# Substitutions in a nanobody directed at CowN

The target is CowN, an N(2)-fixation sustaining protein from Cyanophyceae.

Target sequence: MSQQNINRYISFEGTDCEEKSCRIIDYIKQYIENPPHPSRWSNYFRDKLESSLALGQDELFVVCSQMNNVRSLFREYKNTEALNLLEQVEEDCC

Starting nanobody, numbered sequentially along the chain: QVQLVESGGGLVQAGGSLRLSCAASGSIFRINVMGWYRQAPGKQRELVAAITRGERTNYADSVKGRFTLSRDNAKNTVYLQMNSLKPEDTAVYYCNVESEDSYWGQGTQVTVSS

This is the structural model for those sequences.
Amino acid sequence: MSQQNINRYISFEGTDCEEKSCRIIDYIKQYIENPPHPSRWSNYFRDKLESSLALGQDELFVVCSQMNNVRSLFREYKNTEALNLLEQVEEDCC
Amino acid sequence: QVQLVESGGGLVQAGGSLRLSCAASGSIFRINVMGWYRQAPGKQRELVAAITRGERTNYADSVKGRFTLSRDNAKNTVYLQMNSLKPEDTAVYYCNVESEDSYWGQGTQVTVSS
């Protein structure tokens, strides 16, 4: 019988929060790199995200601790898909 | 509005311990993240430790194994037990609470002498 790493199975099961948080971070990075228009929020996250990740903070913690600022960024750029995902993360993962 | 009451800072010798606490009160009681940041002179404010409502924790690498964060959701209070303190832990420590808005405490000085 092939022995698979049981810890890796457990880690993959029930980790929607980590995956969703990574997707939120990807949206933020897109707005940092290619802002559709000038924004205080895209400028804020350019500095904040780089320093947070350099300190080793995980993506879920960054999203949970910056929830209101992330919401403001997504509202300003009217990204309803990102907003819906953000609300799922807040409800289920924070 | 949310009010933050911080306590527990002070002066200690290296190797000593301090316990910080921060209680949040006011019109909003759902709090996503509570935690502590610190700022030493000439440095940027940095995360020390934070905890979600579900008690997921995140610690700065420099404090892992020495600091322990815990949270009482019924009292909206967060506690930071700081053990094996080092001079490089010297900073102003700020309570942070993330709810509908972000709230910051006034800061409490922690000074660790060698």
């Amino acid at each position: 019988m092939s022995q698979q790493n049981i810890n890796r199975y457990i880690s993959f099961e029930g980790t929607d929060c980590e995956e969703k948080s990574c997707r939120i971070i990807d949206y933020i990075k897109q707005y940092i790199e290619n802002p559709p228009h000038p924004s205080r929020w895209s400028n804020y996250f350019r500095d904040k995200l780089e320093s947070s990740l350099a300190l080793g903070q995980d993506e879920l913690f960054v999203v949970c601790s910056q929830m209101n600022n992330v919401r403001s960024l997504f509202r300003e750029y009217k990204n309803t898909e990102a907003l819906n995902l953000l609300e799922q993360v807040e409800e289920d993962c924070c | 509005q949310v009010q933050l009451v911080e306590s527990g800072g002070g002066l200690v010798q290296a190797g000593g311990s301090l316990r910080l606490s921060c209680a949040a009160s006011g019109s909003i009681f759902r709090i996503n993240v509570m935690g502590w940041y610190r700022q030493a002179p000439g440095k940027q404010r940095e995360l020390v430790a934070a905890i979600t409502r579900g008690e997921r924790t995140n610690y700065a690498d420099s404090v892992k194994g020495r600091f322990t964060l815990s949270r009482d959701n019924a009292k909206n209070t967060v506690y930071l037990q700081m053990n094996s303190l080092k001079p490089e832990d010297t900073a102003v420590y700020y309570c942070n609470v993330e709810s509908e808005d972000s709230y910051w405490g006034q800061g409490t000085q922690v000074t660790v002498s060698s």

Every structure and outcome here is a model's prediction, not an experimental measurement.

## A50L

Q: Does A50L reduce the binder's affinity for the target?

A: No, predicted affinity increases. In the binder's CDR2, Ala50 touches the target's helical Phe61. Leucine keeps that contact and also reaches the target's Gln57, plausibly covering more of the greasy aromatic ring. This variant becomes the parent, the best design so far.

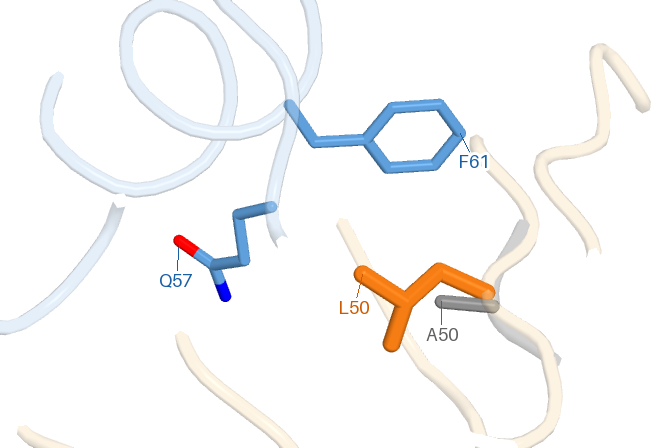
A50L near target Gln57 and Phe61, with the old side chain overlaid in gray, the new one in orange and target residues in blue. Dashes in these pictures mark polar contacts in a single prediction; only those that persist from model to model count as bonds in the text.

## L50M/I51A/G54Y

Q: Does L50M/I51A/G54Y make the binder stick better?

A: No, predicted binding stays roughly level, so the parent stands. In CDR2, Met50 keeps the target's Phe61 but loses Gln57, while Ala51, like isoleucine, only grazes Phe61. Tyr54 trades glycine's backbone hydrogen bond with target Cys94 for one to the Glu91 backbone, and lies along Asp92, Cys93 and Cys94. Gains and losses may cancel.

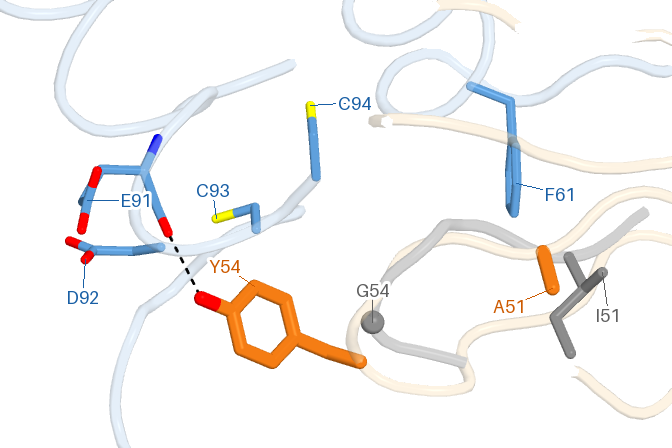
G54Y and I51A with target Phe61 and Glu91 through Cys94.

## N32Y

Q: How does N32Y compare with the parent?

A: It probably underperforms in the prediction and is set aside. Asn32, in CDR1, hydrogen-bonds to the backbone of target Cys64. Tyrosine instead meets the target's Met67 and hydrogen-bonds to Glu90. The pose shifts, costing the binder's Val33 its contacts with Phe61 and Cys64, and its Arg53 a backbone bond with Cys94. Those losses may outweigh the gains.

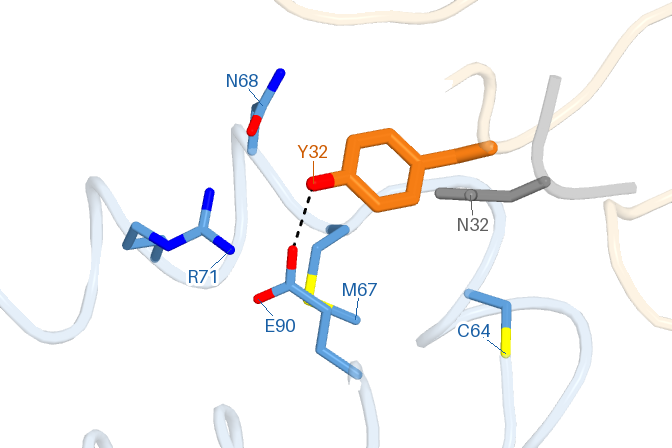
N32Y among target Cys64, Met67 and Glu90.

## R56I

Q: Does R56I lower affinity?

A: Yes, computed affinity falls, and the parent stays. Arg56, in CDR2, rests against the target's Leu60, whereas the shorter, branched isoleucine merely brushes Phe61. The binder's Val33 also loses target Phe61 and Cys64, suggesting a loosening beyond the substituted site.

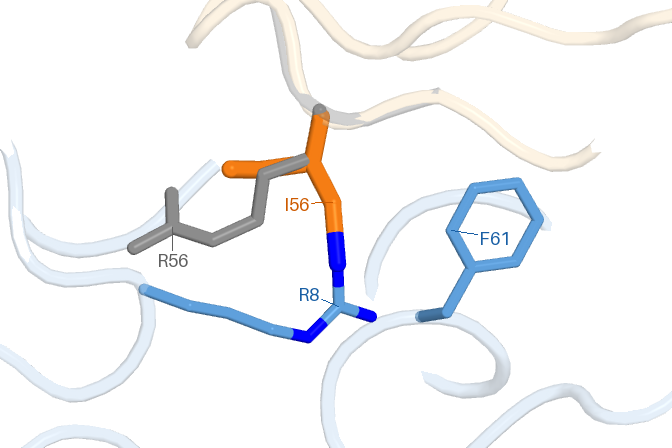
R56I overlaid near target Arg8 and Phe61.

## R56L

Q: Would R56L give a tighter grip?

A: No, modelled binding is worse, so we keep arginine. Leucine preserves the contact with target Leu60, though the binder's Val33 again loses Phe61. Touching Leu60 seems insufficient. Arginine forms salt bridges with target Glu18 and Asp58 in the starting design, so charge may matter, although those bridges are not seen in this parent.

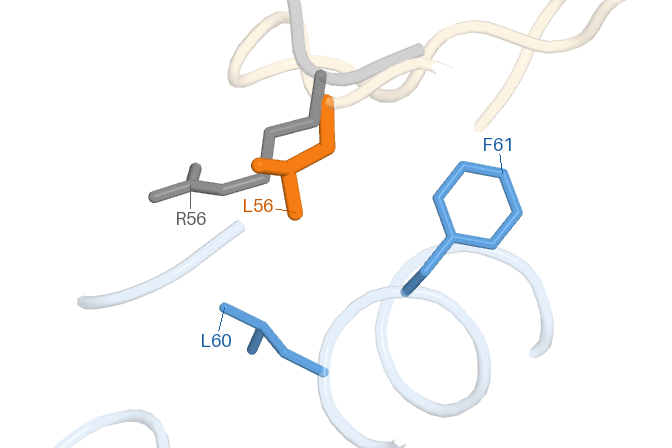
R56L overlaid beside target Leu60 and Phe61.

## R56K

Q: How does R56K measure up?

A: It probably falls short of the parent in the prediction and is dropped. Lysine keeps the positive charge and touches both Leu60 and Phe61 on the target, so the contacts do not explain a loss. Arginine's reach and broad, flat tip may count.

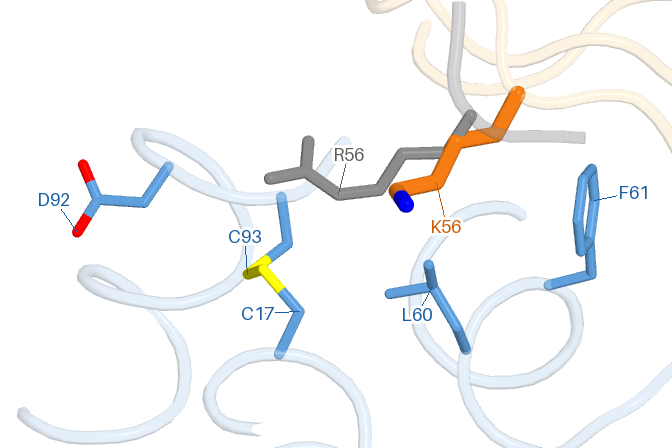
R56K near target Cys17, Leu60 and Phe61.

## T52I

Q: Does T52I weaken binding?

A: Yes, predicted affinity drops sharply, and the parent stays. Thr52, in CDR2, touches the target's Phe61 and terminal Cys94. Isoleucine lies against Leu60, Phe61 and Cys64 but leaves Cys94, and the binder's Gly54 loses its backbone bond to that residue. A larger side chain without a hydroxyl apparently disturbs the hold on the target's tail.

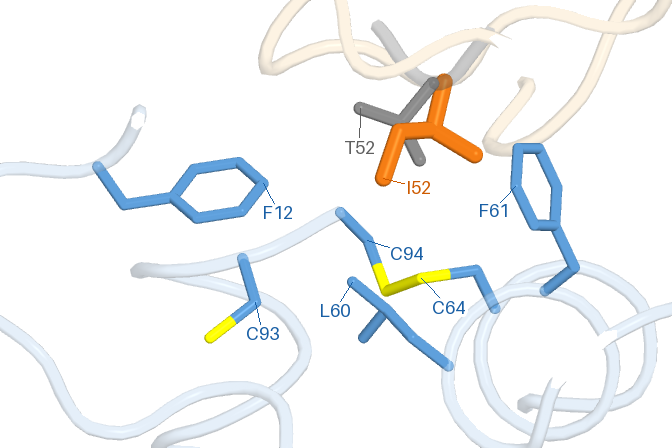
T52I among target Leu60, Phe61, Cys64 and Cys94.

## V33F/I51W/E98G

Q: Does V33F/I51W/E98G improve the grip?

A: No, predicted binding is far worse, and the variant is discarded. In the parent, Val33 of CDR1 meets target Phe61, Cys64 and Ser65, Ile51 skims Phe61, and Glu98 of CDR3 touches Ser65. The variant cannot be placed reliably, so we can neither read new contacts nor apportion blame.

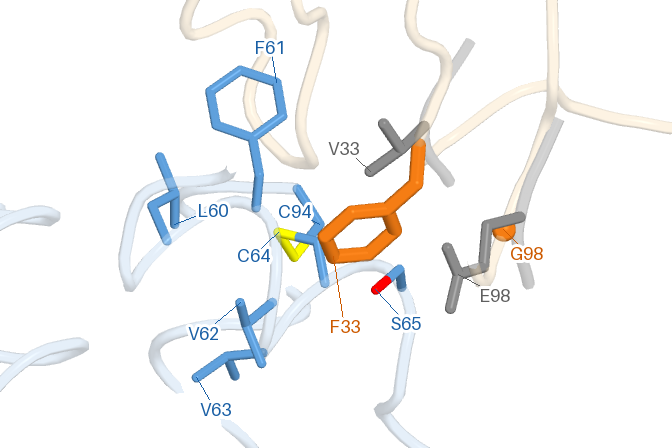
V33F and E98G laid onto the parent's pose, near target Phe61, Cys64 and Ser65.

## V33P

Q: How does V33P fare against the parent?

A: Far worse in the prediction, with no dependable pose, so valine stays. Proline is similar in size, but it restricts the backbone and removes an amide hydrogen. It may distort the segment facing the target's Phe61, Cys64 and Ser65.

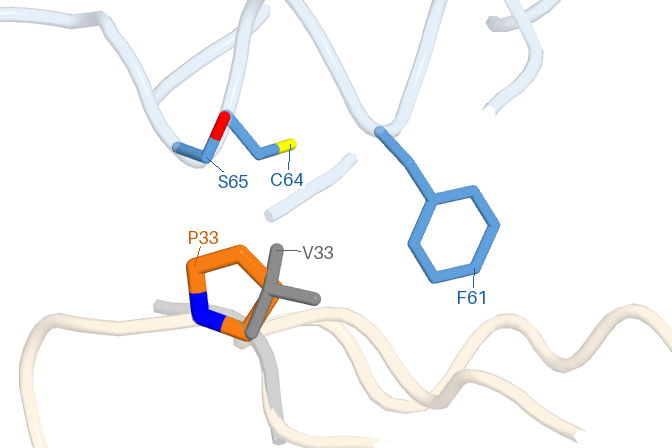
V33P laid onto the parent's pose, by target Phe61, Cys64 and Ser65.

## V33F

Q: Does V33F alone cost affinity?

A: Yes, the predicted loss is large, the pose is again uncertain, and the parent stands. Valine's snug place against the target helix probably cannot hold an aromatic ring. This substitution would suffice to explain the earlier triple variant, though it does not clear the other two.

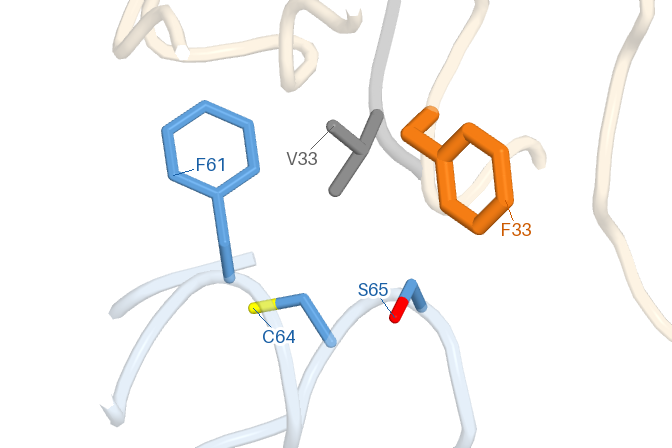
V33F with target Phe61, Cys64 and Ser65.

## N32Y/N58K/E98F

Q: Does N32Y/N58K/E98F make the binder stick better?

A: Yes, predicted binding improves, and this becomes the parent. Tyr32 again meets target Met67 and hydrogen-bonds to Glu90, but now stays against Cys64. Lys58 in CDR2 and Phe98 in CDR3 keep their predecessors' contacts with target Phe61 and Ser65, respectively. The binder's framework Tyr37 gains a hydrogen bond to the backbone of target Leu55. No single substitution earns the credit, but since N32Y alone probably hurts, its neighbours seem to matter.

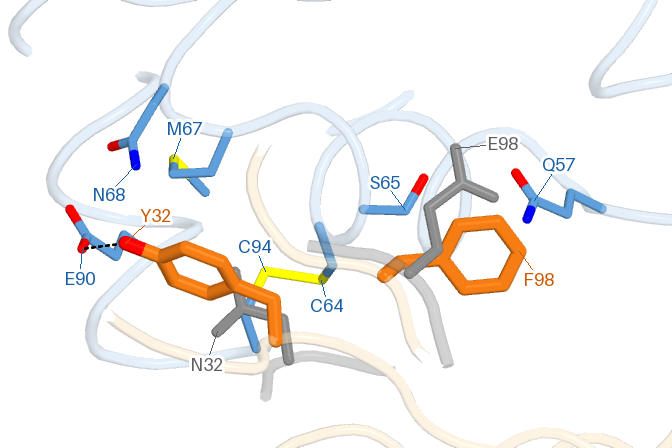
N32Y and E98F near target Cys64, Ser65, Met67 and Glu90.

## E100L

Q: How does E100L compare with this parent?

A: It is predicted to underperform and is not kept. Glu100, in CDR3, lies against the target's Asn68 and hydrogen-bonds to it. Leucine's side chain cannot form that bond and makes only glancing contact with Asn68 and Asn69. This polar patch seems to prefer a polar partner.

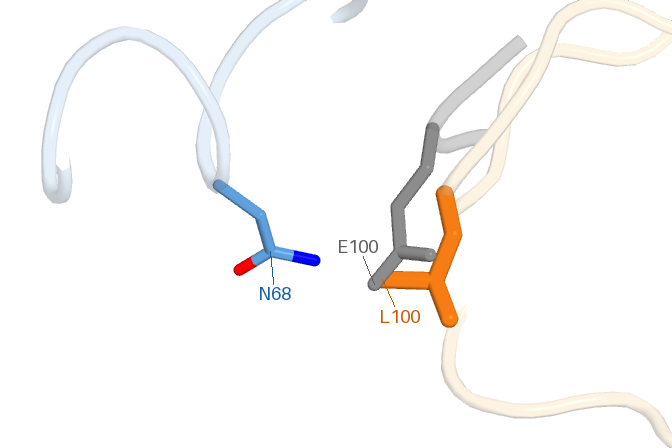
E100L beside target Asn68.

## L50A

Q: Does reverting with L50A reduce affinity?

A: Yes, computed affinity falls steeply, so leucine stays. Alanine still touches target Phe61, but the binder's Tyr37 loses both its hydrogen bond and its packing with target Leu55. Leucine's bulk may help seat the neighbouring framework.

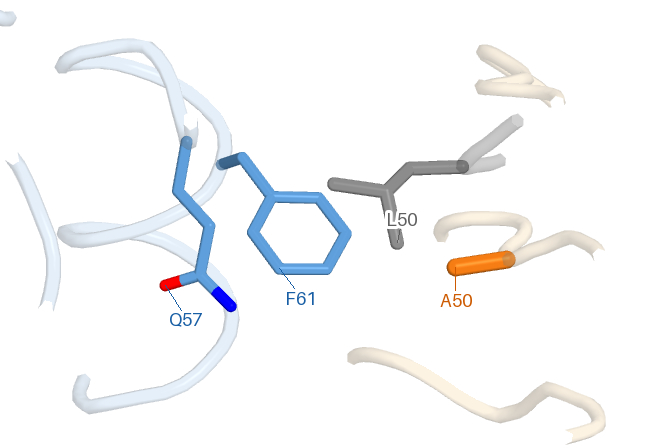
L50A near target Gln57 and Phe61.

## L50A/R53S/R56I

Q: Would L50A/R53S/R56I bind more tightly?

A: No, predicted binding is much worse, and the parent stands. Ala50 still touches target Phe61. Ser53 hydrogen-bonds to the backbone of Cys94, which arginine only grazes, and Ile56 adds Cys93 to arginine's contacts with Cys17 and Leu60. The binder's Phe98 loses target Ser65. L50A and R56I each hurt alone, so we cannot judge R53S.

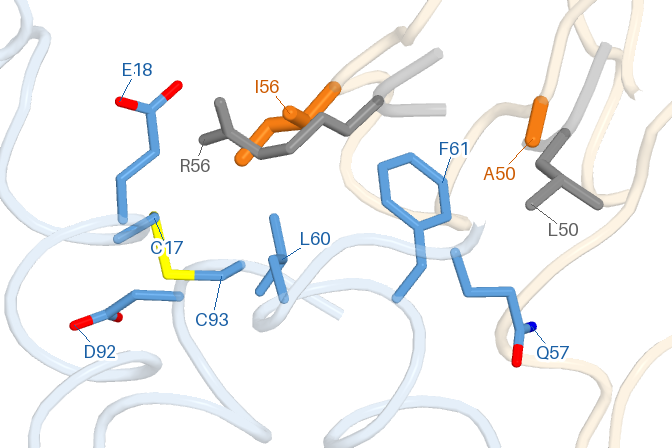
R56I and L50A near target Cys17, Leu60, Phe61 and Cys93.

## F98G

Q: Where does F98G stand relative to the parent?

A: Below it in the prediction, so phenylalanine stays. Glycine hardly reaches target Ser65, and the binder's Tyr37 swaps its bond with the Leu55 backbone for one with Gln57. The ring probably fills useful space, though beating glycine does not show that it beats the original glutamate.

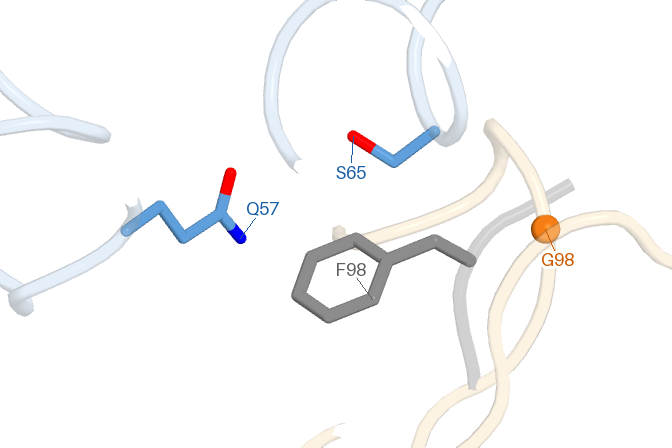
F98G with target Gln57 and Ser65.

## G54A

Q: Does G54A lower affinity?

A: No, predicted affinity rises, and this variant becomes the parent. Ala54 keeps glycine's backbone hydrogen bond with target Cys94 and nestles against Cys93 and Cys94. The binder's Thr52 also gains a hydrogen bond to the Cys93 backbone. The methyl group may fill a small gap and steady CDR2.

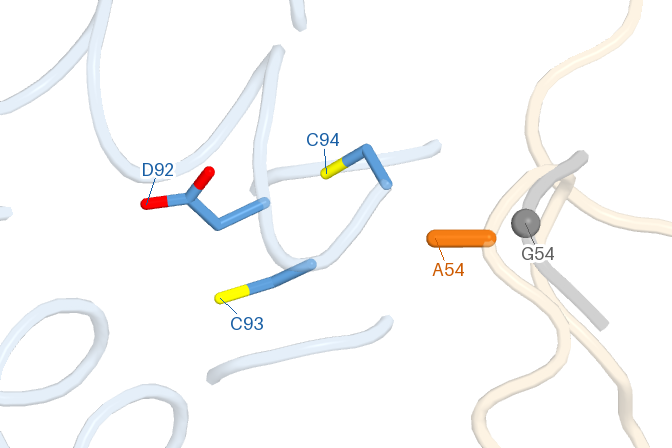
G54A beside target Asp92, Cys93 and Cys94.

## L50S

Q: Does L50S strengthen binding?

A: No, modelled binding worsens, and the parent stays. Serine still touches target Phe61, but the binder's Thr52 and Lys58 lose that ring, and its Arg56 loses Leu60. Lys58 gains a salt bridge with target Asp58, apparently too little to repay the lost nonpolar packing.

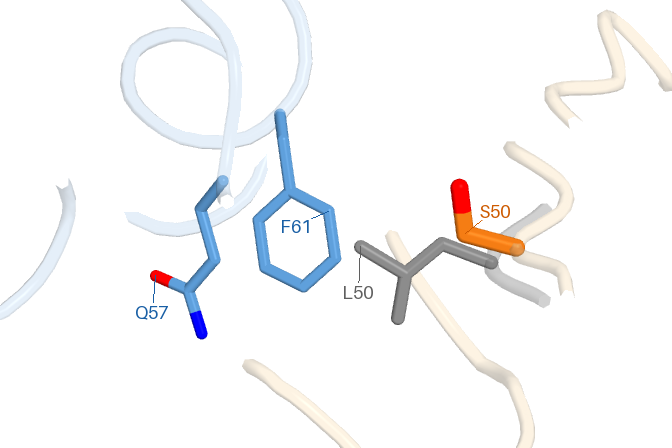
L50S near target Gln57 and Phe61.

## L50W/R53K/A54S

Q: How does L50W/R53K/A54S compare with the parent?

A: It is predicted to do worse and is not kept. Trp50 adds target Leu60 to leucine's Phe61 contact. Lys53 and Ser54 retain the backbone bonds with Cys94, but Ser54 replaces alanine's packing with a bond to the Cys93 backbone. The binder's Thr52 loses target Phe61 and its Cys93 bond, and Arg56 loses Leu60, while Lys58 gains salt bridges with target Glu18 and Asp58. Tryptophan may crowd its neighbours, but its effect is not isolated.

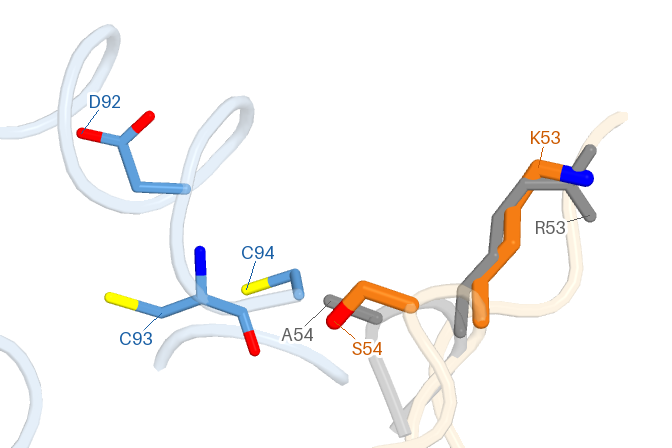
A54S and R53K by target Asp92, Cys93 and Cys94.

## The resulting design

The best design overall carries N32Y/A50L/G54A/N58K/E98F. It is predicted to bind far better than the start, with a confidently modelled interface.

Final sequence: QVQLVESGGGLVQAGGSLRLSCAASGSIFRIYVMGWYRQAPGKQRELVALITRAERTKYADSVKGRFTLSRDNAKNTVYLQMNSLKPEDTAVYYCNVFSEDSYWGQGTQVTVSS

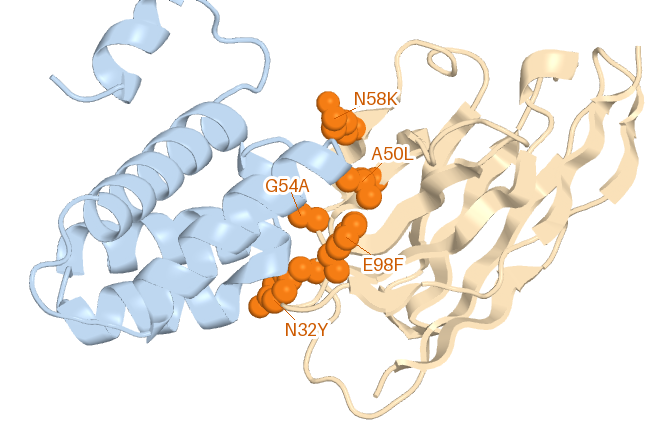
The final complex, with the target pale blue, the binder pale orange and side chains that differ from the start as orange spheres.

## What CowN asks of a binder

The predictions favor close, largely nonpolar packing around the target's Phe61, Cys64 and Ser65. On the binder, that means compact Val33, a mid-sized hydrophobic residue at position 50, preferably leucine, and phenylalanine over glycine at 98. Tyr32 and Lys58 are supported only in combination with Phe98.

At the target's Cys93 and Cys94, they favor backbone hydrogen bonds from CDR2, with small Thr52 and Ala54 fitting alongside. Arginine is preferred at binder position 56, next to target Leu60, and glutamate over leucine at 100, facing target Asn68. In the final model, the binder's Arg30 and Tyr32 also engage target Glu90, and its Tyr37 holds Leu55.

The predictions argue against phenylalanine or proline at binder position 33, alanine or serine at 50, isoleucine at 52, and aliphatic replacements for Arg56. New contacts do not reliably help when they disturb the fit around the target's Phe61 or its tail.